We began with the target, a small secreted protein from a fungus of the family Lasiosphaeriaceae.

Target sequence: MFLNPAIVAAFTLASSTFASLTTAADPDQLAKRFDGTCRIIKDSLWHYIVTIPGDGHPGCGGALLDNIRGTGYQPQNWGAGPLSNGGCETSFALPAGSADAVNRGFQAAFGGTAGC

The site was mostly strand. One stretch ran from Gly36 to Asp43, with Arg39 among isoleucines; beside it lay His47, Ile49 and Thr51. Pro58, the segment from Asn77 to Asn85, and Glu89 to Ser91 completed it. It therefore offered greasy patches, one aromatic (Trp78) and charges of both signs.

The binder was an antibody Fv, a heavy and a light variable domain, numbered sequentially along each chain.

Starting design: VH: DVQLQESGPSLVKPSQTLSLTCSVTGDSNTFVVWSWIRKFPGNRLEYMGYVLYGGFPFYNPSLKSRISITRDTSKNQYYLDLNSVTTEDTATYYCANTVGDYWGQGTLVTVSA VL: DIVLTQSPATLSVTPGNSVSLSCRASQSVGKHLHWYQQKSHESPRLLIKYISTLNSGIPSRFSGSGSGTDFTLSINSVETEDFGMYFCQQEKSSTETFGGGTKLEIK

Predicted complex (target, then binder):
């Protein structure tokens, strides 16, 4: 089992993995699993408010933006800002019916669901 | 840190427009949802509405024909206009961010002839 | 509108005792339910967000629970600084609403 790390501090190196190990199973990914929240104001466009819970992510929502773009959508009027607990709040607009793309982008970025 | 401050008149006559400003200062002053809330005598809170980062507003339907919430991002200011006020609009008015992590001090507005 | 009904309207308690405050929603709000404290002459202060997440700087004697339409704010071992008004708030719907409040007072 070796896998990636998961996190571990590495690799090692043996085996071990024993791991561990494991199983933690991709420690890096486990450390990245965050569920958010989602509110949608449905007008001619769907206006999203998505929160990323607080562990102080670098870039405050940039990973979400990049991963939504990876689904083929282009968020309009993107805004992002910190929350008091180190989390992040984002606001943006997409075409109607786009909630699955937001959830998939969130999952790709953070491993959890935005719940849109 | 971040500070919010309401400003505007403390006394408004019936039928006039109540206009308030929320000024945001501090190191991280980029909020994406900006709200106005008011507290009536008797401790009842009412959520009036908000404006999103891109300028899209949402208003409490009970106020929809009378309310406007706008922003000026270059000044880090957000505005409330409430038209055709009556004495029932007497309240303490607050600006706040989305879930309410940050609130202004509140400003009492009395509507009286 | 989603109506939030708080009970009791007033709760008298001796410091050191524990209390629970109720908030009931007229329809499901999922996890979009938050709790605020407001003392005289102060702005509201967010205590708990998303049912049970304690906000930064709030003492651990505060906790929240519930699901769907029935929610509870609990204060374990009430201290004299805890007296004041308590409000629940939902933002599940675009029209956000507050409950009518519970006044916590010394007995």
């Amino acid at each position: 089992m070796f896998l990636n790390p998961a996190i571990v501090a590495a690799f090692t190196l043996a085996s071990s993995t024993f791991a561990s190990l494991t199983t933690a199973a991709d420690p890096d990914q486990l450390a990245k699993r965050f569920d958010g929240t989602c509110r949608i104001i449905k007008d001619s466009l769907w206006h999203y408010i998505v929160t990323i819970p607080g562990d102080g992510h670098p870039g405050c929502g940039g990973a979400l933006l990049d991963n939504i773009r990876g689904t083929g959508y282009q968020p309009q009027n993107w805004g992002a800002g910190p929350l008091s607990n180190g989390g992040c709040e984002t606001s943006f607009a997409l075409p109607a019916g786009s909630a699955d793309a937001v959830n998939r982008g969130f999952q790709a970025a953070f491993g959890g669901t935005a719940g849109c | 840190d971040v500070q919010l401050q309401e400003s505007g008149p403390s006394l408004v006559k019936p039928s006039q427009t109540l206009s308030l400003t929320c000024s945001v200062t501090g190191d991280s002053n980029t909020f994406v949802v900006w709200s106005w809330i008011r507290k009536f005598p008797g401790n009842r809170l009412e959520y009036m509405g908000y404006v999103l980062y891109g300028g899209f507003p949402f208003y409490n339907p009970s106020l929809k024909s009378r309310i406007s919430i706008t922003r000026d991002t270059s000044k880090n200011q957000y505005y409330l206009d409430l038209n055709s006020v009556t004495t029932e609009d007497t309240a303490t008015y607050y600006c706040a961010n989305t879930v309410g992590d940050y609130w202004g001090q509140g400003t009492l507005v009395t509507v009286s002839a | 509108d989603i109506v939030l009904t708080q009970s009791p309207a007033t709760l008298s308690v001796t410091p050191g005792n524990s209390v629970s405050l109720s908030c009931r929603a007229s329809q499901s709000v999922g996890k979009h339910l938050h709790w605020y404290q407001q003392k005289s002459h102060e702005s509201p202060r967010l205590l708990i967000k998303y049912i049970s997440t304690l906000n930064s700087g709030i003492p651990s004697r505060f906790s929240g629970s519930g699901s769907g339409t029935d929610f509870t704010l609990s204060i374990n071992s009430v201290e004299t600084e805890d007296f004041g008004m308590y409000f629940c708030q939902q933002e599940k719907s675009s029209t956000e609403t507050f409950g009518g409040g519970t006044k916590l007072e010394i007995k």

Every structure and every binding outcome here was computed by a structure predictor, not measured at the bench. Each mutant was compared with the running best, the strongest design so far.

## Mutant 1: heavy 53, 54 and 101, light 96

The edits were heavy tyrosine 53 to arginine, glycine 54 to aspartate and aspartate 101 to glutamate, with light glutamate 96 to leucine. The predicted affinity flag read down, far down, and the running best stayed. Before, heavy Tyr53 lay against the target's Trp78 and Gly79, Gly54 brushed Asn77, Asp101 hydrogen-bonded Ser84, and light Glu96 formed a salt bridge with Arg39. The mutant's complex could not be placed reliably, so its new contacts are unknown. Leucine cannot pair with Arg39's charge, which may have contributed.

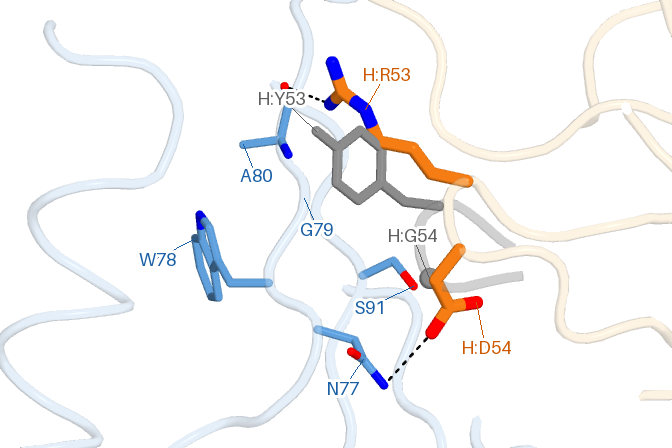
Close-up of heavy tyrosine 53 to arginine and glycine 54 to aspartate, old side chains gray, new ones orange, and target residues Asn77, Trp78, Gly79, Ala80 and Ser91 blue. In every panel, a dashed line is a polar contact in that particular model; the description keeps to bonds found in a majority of the models.

## Mutant 2: heavy 32 and 33, light 49 and 93

Here heavy valines 32 and 33 both became lysine, light lysine 49 became asparagine, and light serine 93 became glutamate. The combined change was predicted to hurt binding badly, and none of it was kept. In the first heavy loop, Val32 had covered Gly79, Ala80 and Glu89 to Ser91, while Val33 sat on Ile49. The light residues only grazed Asn85 and Arg39. No trustworthy docking emerged for the mutant. One likely problem was placing a charged lysine where valine had met greasy Ile49.

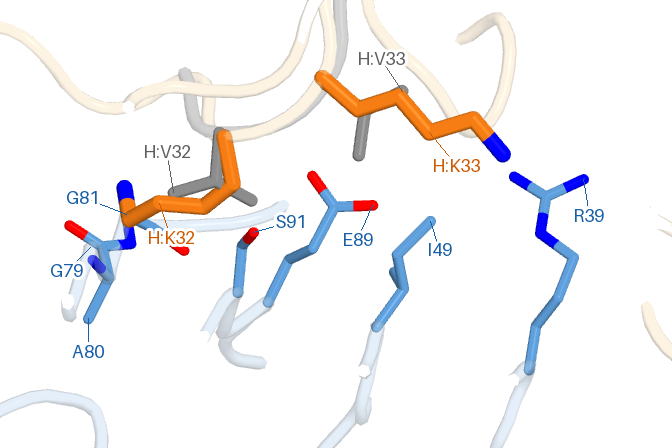
Close-up of heavy valine 32 to lysine and valine 33 to lysine, laid onto the earlier design's pose, with target residues Arg39, Ile49, Gly79, Ala80, Gly81, Glu89 and Ser91.

## Mutant 3: heavy 52 and 58

Two edits in and beside the second heavy loop came next: leucine 52 to valine and phenylalanine 58 to aspartate. Their computed effect on binding was listed as strongly unfavorable, so the running best held. Leu52 had nestled among the target's Ile41, His47 and Ile49, and Phe58 had also covered Ile41. The model gave no dependable position for the altered binder. Aspartate's charge probably suited Ile41 poorly, though the pair of edits was never separated.

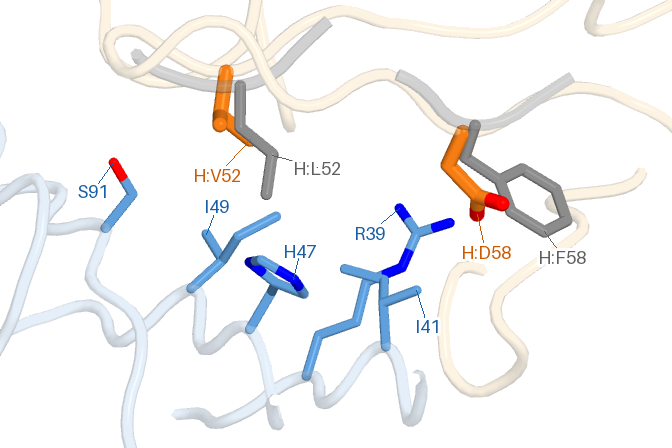
Close-up of heavy leucine 52 to valine and phenylalanine 58 to aspartate, with target residues Arg39, Ile41, His47, Ile49 and Ser91.

## Mutant 4: heavy 52 and 53

This mutant carried heavy leucine 52 to glutamine and tyrosine 53 to leucine. With both, the binder was predicted to bind far worse than the running best, which remained in place. The originals were neighbors in the second heavy loop: Leu52 on Ile41, His47 and Ile49, Tyr53 on Trp78 and Gly79. Again the replacements had no pose worth reading. A plausible reason is that glutamine brought a polar group into a spot lined by two isoleucines.

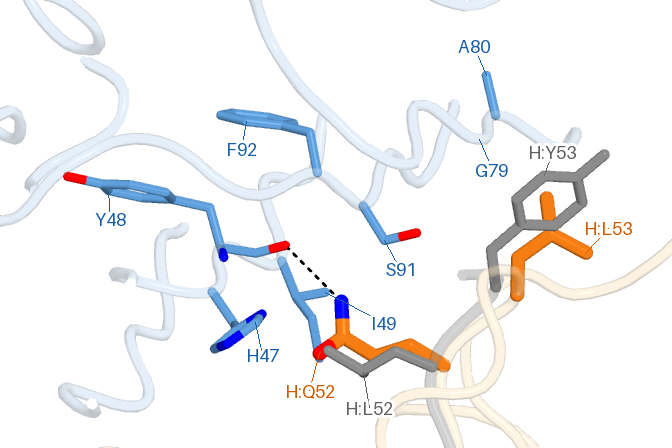
Close-up of heavy leucine 52 to glutamine and tyrosine 53 to leucine, with target residues His47, Tyr48, Ile49, Gly79, Ala80, Ser91 and Phe92.

## Mutant 5: heavy 31 and 56

Heavy phenylalanine 31 became tyrosine, and heavy phenylalanine 56 became isoleucine. Set against the running best, the predicted advantage went heavily to the running best. Phe31 had only skimmed Pro82, and Tyr31 held nothing lasting. Phe56 had covered Asp43 and His47; Ile56 kept only a faint touch on His47. The whole pose moved, and light Glu91 now also lay against Arg39. Isoleucine's smaller, non-aromatic side chain probably covered less of this edge.

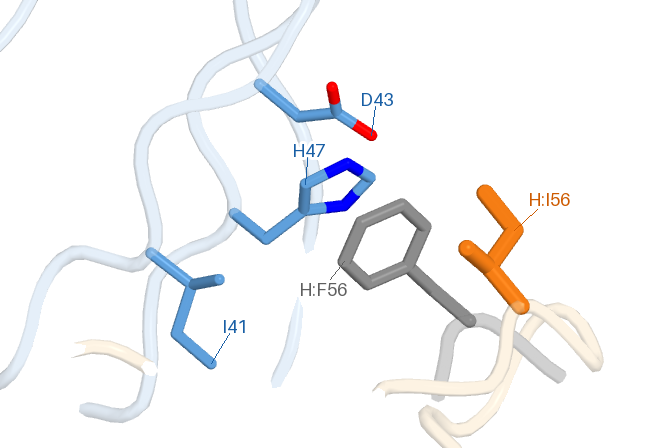
Close-up of heavy phenylalanine 56 to isoleucine, with target residues Ile41, Asp43 and His47.

## Mutant 6: heavy 33 and 53

The edits were heavy valine 33 to asparagine and heavy tyrosine 53 to arginine. The predicted affinity flag read down, plainly rather than drastically, and neither edit was adopted. Asn33 kept the contact with Ile49 and added a hydrogen bond to Ser91. Arg53 still lay on Trp78 and Gly79, as Tyr53 had. But the pose shifted: heavy Val32 lost Thr90 and Leu52 lost Ile49, while light Ser56 gained Asn85. The new hydrogen bond perhaps did not repay the lost greasy contact at Ile49.

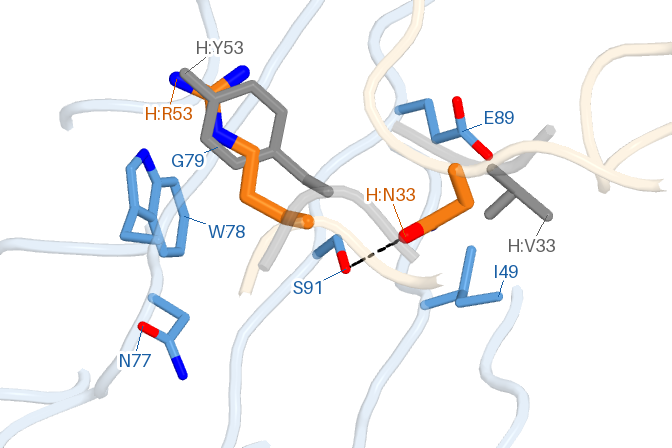
Close-up of heavy tyrosine 53 to arginine and valine 33 to asparagine, with target residues Ile49, Asn77, Trp78, Gly79, Glu89 and Ser91.

## Mutant 7: heavy 57, light 91

Heavy proline 57 became alanine and light glutamate 91 became asparagine. Together the changes were predicted to help binding, and both were carried forward. Residue 57 had no lasting target contact either way. Light Glu91 had formed a salt bridge with Arg39; Asn91 rested on Arg39 and hydrogen-bonded it through its own backbone. Heavy Phe56 and light Ser94 both gained Ile41, while heavy Asp101 lost its bond to Ser84's backbone. The lost charge at 91 may have been affordable because light Glu96 also faced Arg39.

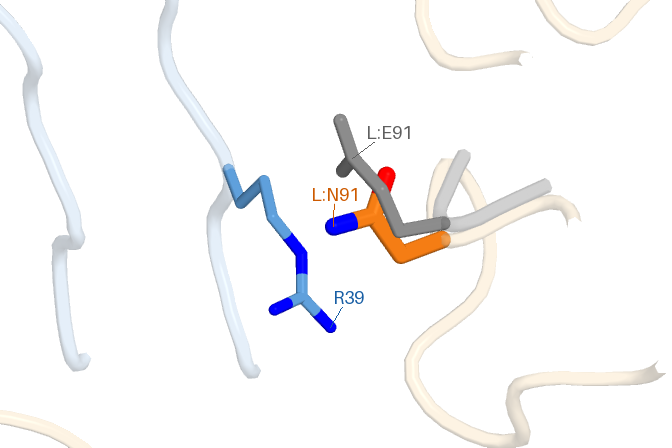
Close-up of light glutamate 91 to asparagine, with target residue Arg39.

## Mutant 8: heavy 30 and 34

Now, on that updated design, heavy threonine 30 became proline and heavy tryptophan 34 became leucine. Their computed effect on binding was listed as favorable, and both edits joined the running best. Both positions belong to the first heavy loop. Residue 30 lay against the target's Pro82 before and after, and residue 34 made no lasting target contact in either form. The contacts therefore do not explain the gain, and the two edits were not tested apart.

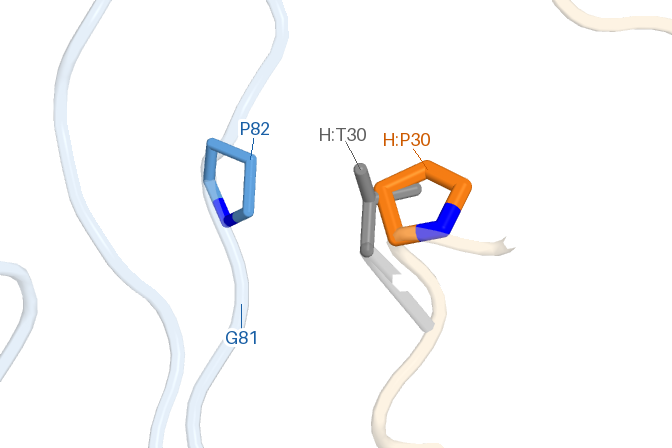
Close-up of heavy threonine 30 to proline, with target residues Gly81 and Pro82.

## Mutant 9: heavy 27, 54 and 101, light 93

Four edits came together: heavy aspartate 27 to asparagine, glycine 54 to serine and aspartate 101 to phenylalanine, plus light serine 93 to aspartate. Carrying them, the binder was predicted to bind better than the running best, and all four were kept. Residue 27 touched nothing on the target in either form. Ser54 settled firmly on Asn77, which Gly54 had only brushed. Phe101 gave up the bond to Ser84. Asp93 hydrogen-bonded Arg39 through its backbone, and its negative charge may also have suited that arginine.

Elsewhere, the unedited heavy Asn29 bonded Ala80's backbone and reached Gly81 and Pro82. Heavy Val32 lost Ala80, and light Tyr50 lost its bond to Thr37.

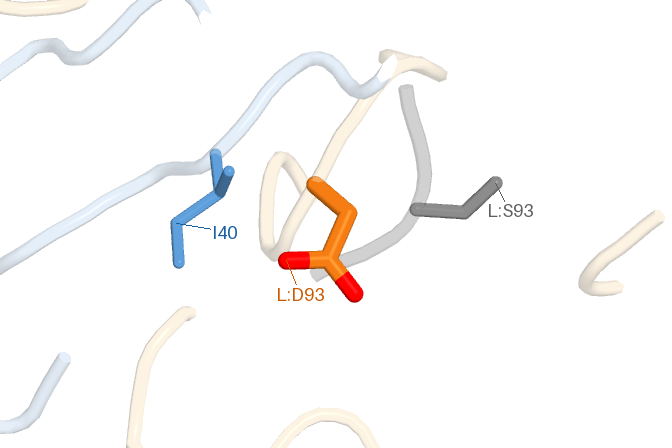
Close-up of light serine 93 to aspartate, with target residue Ile40.

## Mutant 10: heavy 32, 52, 53 and 56

All four edits trimmed or reshaped heavy side chains: valine 32 to alanine, leucine 52 to isoleucine, tyrosine 53 to valine and phenylalanine 56 to isoleucine. Against the running best, the predicted advantage lay overwhelmingly with the running best. Ala32 kept its backbone bond to Glu89 and met Ile49, but lost Thr90 and Ser91. Ile52 kept His47 and lost Ile49. Val53 traded Trp78 and Gly79 for glancing touches on Asn77 and Ser91. Ile56 lost Ile41 and Asp43, leaving a light touch on His47.

Heavy Phe58 gained Ile41, but Asn29 lost Gly81 and Pro82. The likeliest reason was lost greasy and aromatic surface.

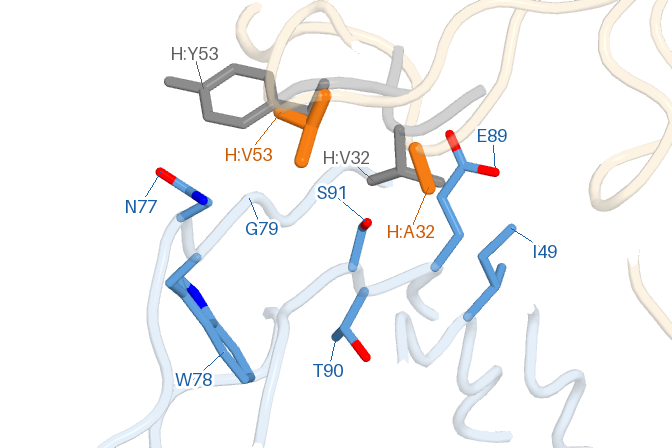
Close-up of heavy valine 32 to alanine and tyrosine 53 to valine, with target residues Ile49, Asn77, Trp78, Gly79, Glu89, Thr90 and Ser91.

## Mutant 11: heavy 52 and 53, light 31 and 96

This one combined heavy leucine 52 to threonine, heavy tyrosine 53 to phenylalanine, light lysine 31 to threonine and light glutamate 96 to glycine. The predicted affinity flag read down by a wide margin, so all four were dropped. Leu52 had sat on His47 and Ile49, Tyr53 on Trp78 and Gly79. Light Lys31 had bonded Gly36's backbone and lain on Thr37, and Glu96 had held its salt bridge with Arg39. The mutant's placement was too uncertain to read. Glycine has no side chain to replace that salt bridge, a probable part of the loss.

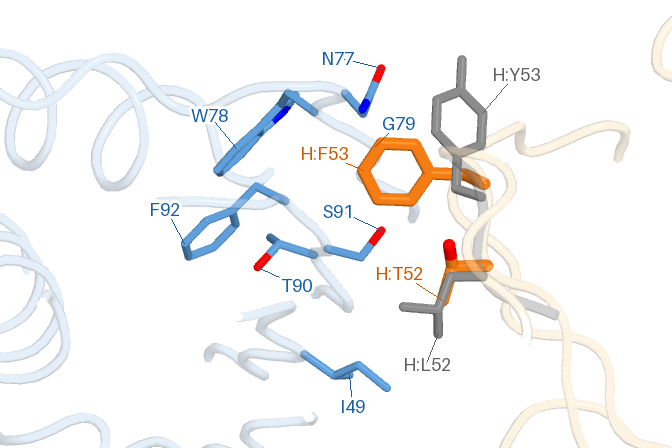
Close-up of heavy tyrosine 53 to phenylalanine and leucine 52 to threonine, laid onto the earlier design's pose, with target residues Ile49, Asn77, Trp78, Gly79, Thr90, Ser91 and Phe92.

## Mutant 12: heavy 52, light 95

Heavy leucine 52 became asparagine and light threonine 95 became aspartate. The change was predicted to hurt binding severely, and the running best stood. Leu52 had covered His47 and Ile49, whereas light Thr95 had only skimmed Arg39. With no credible arrangement for the mutant, what the new residues touched is unknown. Asparagine's polar side chain was probably a poor substitute for leucine beside Ile49.

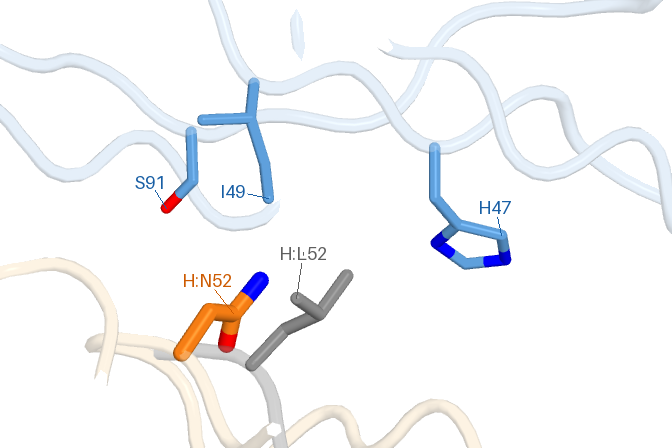
Close-up of heavy leucine 52 to asparagine, with target residues His47, Ile49 and Ser91.

## Mutant 13: light 91 and 94

Both edits fell in the third light loop: asparagine 91 to valine and serine 94 to alanine. Their predicted effect on binding was listed as null, and the running best was left unchanged. Val91 lost the backbone bond to Arg39 and kept only a slight touch. Ala94 rested on Ile41, where Ser94 had made faint contacts from Arg39 to Lys42.

Heavy Val32 gained Gly79 and Ala80, and Phe58 gained Ile41. Against that, heavy Tyr50 lost its bond to Arg39, Val99 lost Ile49, and light Lys31 lost Thr37. These gains and losses may have roughly cancelled.

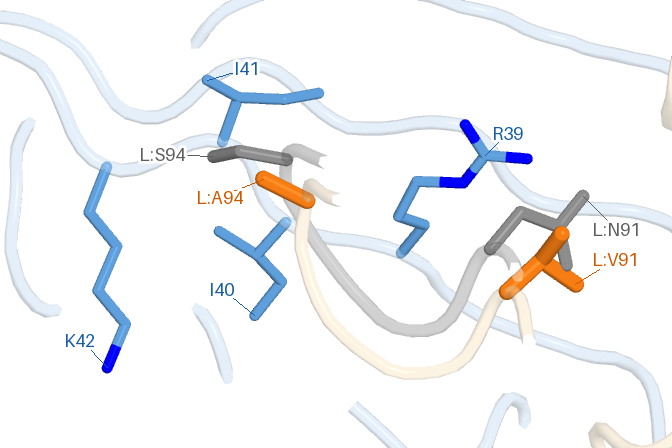
Close-up of light serine 94 to alanine and asparagine 91 to valine, with target residues Arg39, Ile40, Ile41 and Lys42.

## Mutant 14: heavy 32 and 56, light 93 and 95

The edits were heavy valine 32 to glutamine, heavy phenylalanine 56 to tryptophan, light aspartate 93 to tyrosine and light threonine 95 to glutamine. Carrying them, the binder was predicted to bind far worse than the running best. Yet Gln32 kept its backbone bond to Glu89 and added bonds to Ser91 and Ala80's backbone. Trp56 kept Ile41, Asp43 and His47, and gained hydrogen bonds to the last two.

The light side weakened: Tyr93 lost the backbone bond to Arg39, and Gln95 held nothing. Heavy Tyr50 also lost Arg39, Tyr53 lost Trp78, and light Lys31 lost its bond to Gly36. Those losses may have mattered, but the contacts do not fully explain so large a drop.

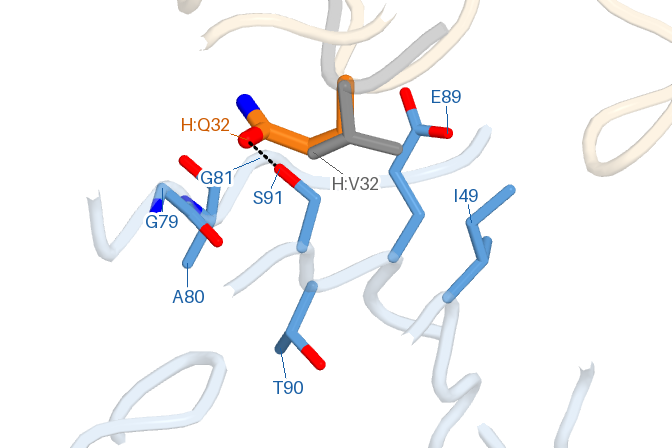
Close-up of heavy valine 32 to glutamine, with target residues Ile49, Gly79, Ala80, Gly81, Glu89, Thr90 and Ser91.

## Mutant 15: heavy 29, 54, 97 and 102

Four heavy edits were made: asparagine 29 to tyrosine, serine 54 to leucine, asparagine 97 to arginine and tyrosine 102 to serine. Against the running best, the predicted advantage was strongly to the running best. Asn29 had bonded the backbones of Pro58 and Ala80; Tyr29 kept only a contact with Pro82. Leu54 stayed on Asn77. Arg97 exchanged a bond to Glu89 for one to Pro82's backbone, and Ser102 lost Ser84 entirely.

Heavy Thr98 picked up Glu89, but Val32 lost its backbone bond there, and Phe56 lost Ile41 and Asp43. Serine was probably too small to replace Tyr102's contact.

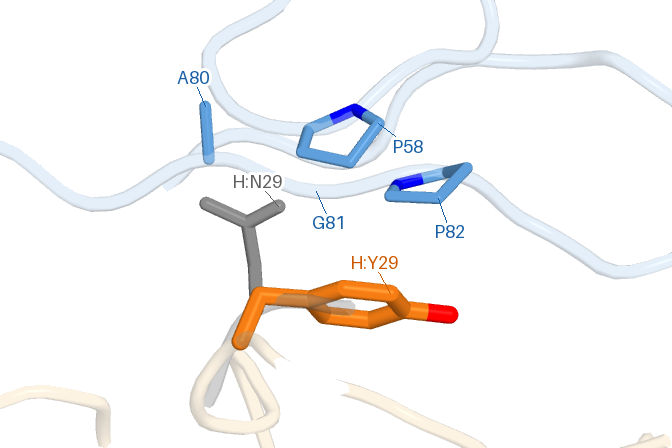
Close-up of heavy asparagine 29 to tyrosine, with target residues Pro58, Ala80, Gly81 and Pro82.

## Where the design ended

The overall best was therefore mutant 9, carrying the edits of mutants 7, 8 and 9. It was predicted to bind far better than the starting design, with a confidently modelled interface.

Final design: VH: DVQLQESGPSLVKPSQTLSLTCSVTGNSNPFVVLSWIRKFPGNRLEYMGYVLYSGFAFYNPSLKSRISITRDTSKNQYYLDLNSVTTEDTATYYCANTVGFYWGQGTLVTVSA VL: DIVLTQSPATLSVTPGNSVSLSCRASQSVGKHLHWYQQKSHESPRLLIKYISTLNSGIPSRFSGSGSGTDFTLSINSVETEDFGMYFCQQNKDSTETFGGGTKLEIK

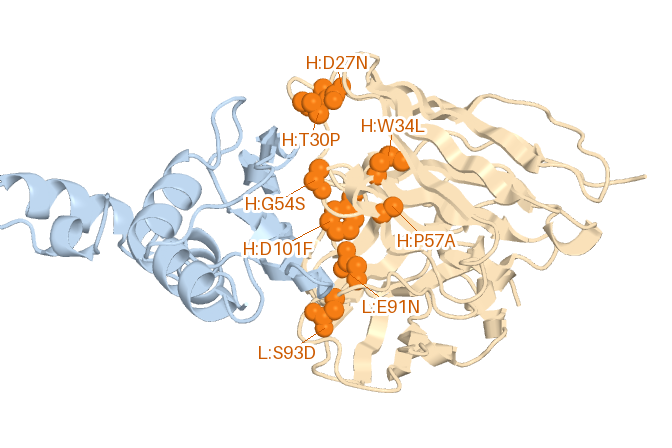
The whole final complex, target pale blue and binder pale orange, with the side chains that differ from the start shown as orange spheres.

## What this target asks of a binder

The predictions favored a greasy, aromatic heavy-chain center. Leucine at heavy 52, over His47 and Ile49, was never bettered: valine, isoleucine, threonine, asparagine and glutamine all came in losing combinations. Tyrosine at 53, on Trp78 and Gly79, likewise outlasted arginine, leucine, valine and phenylalanine. Phenylalanine at 56 outlasted isoleucine and tryptophan. Valines at 32 and 33 were also preferred, and lysine there looked like something to avoid.

Around that center, the predictions favored polar reach: asparagine at heavy 29 for the backbones of Pro58 and Ala80, asparagine at 97 for Glu89, and tyrosine at 102 for Ser84. Serine at heavy 54 was part of a gain.

On the light side, the theme was Arg39. Glutamate at 96 supplied the salt bridge, and both mutants that removed it fell far. Aspartate at 93 was part of a gain, while position 91 tolerated losing its charge. Lysine at 31 reached Gly36.

Most edits traveled in groups, so these are leanings rather than isolated effects. The predictions favored keeping the greasy center and the negative charge facing Arg39, and avoiding shrinkage or stray charge at the heavy-chain core.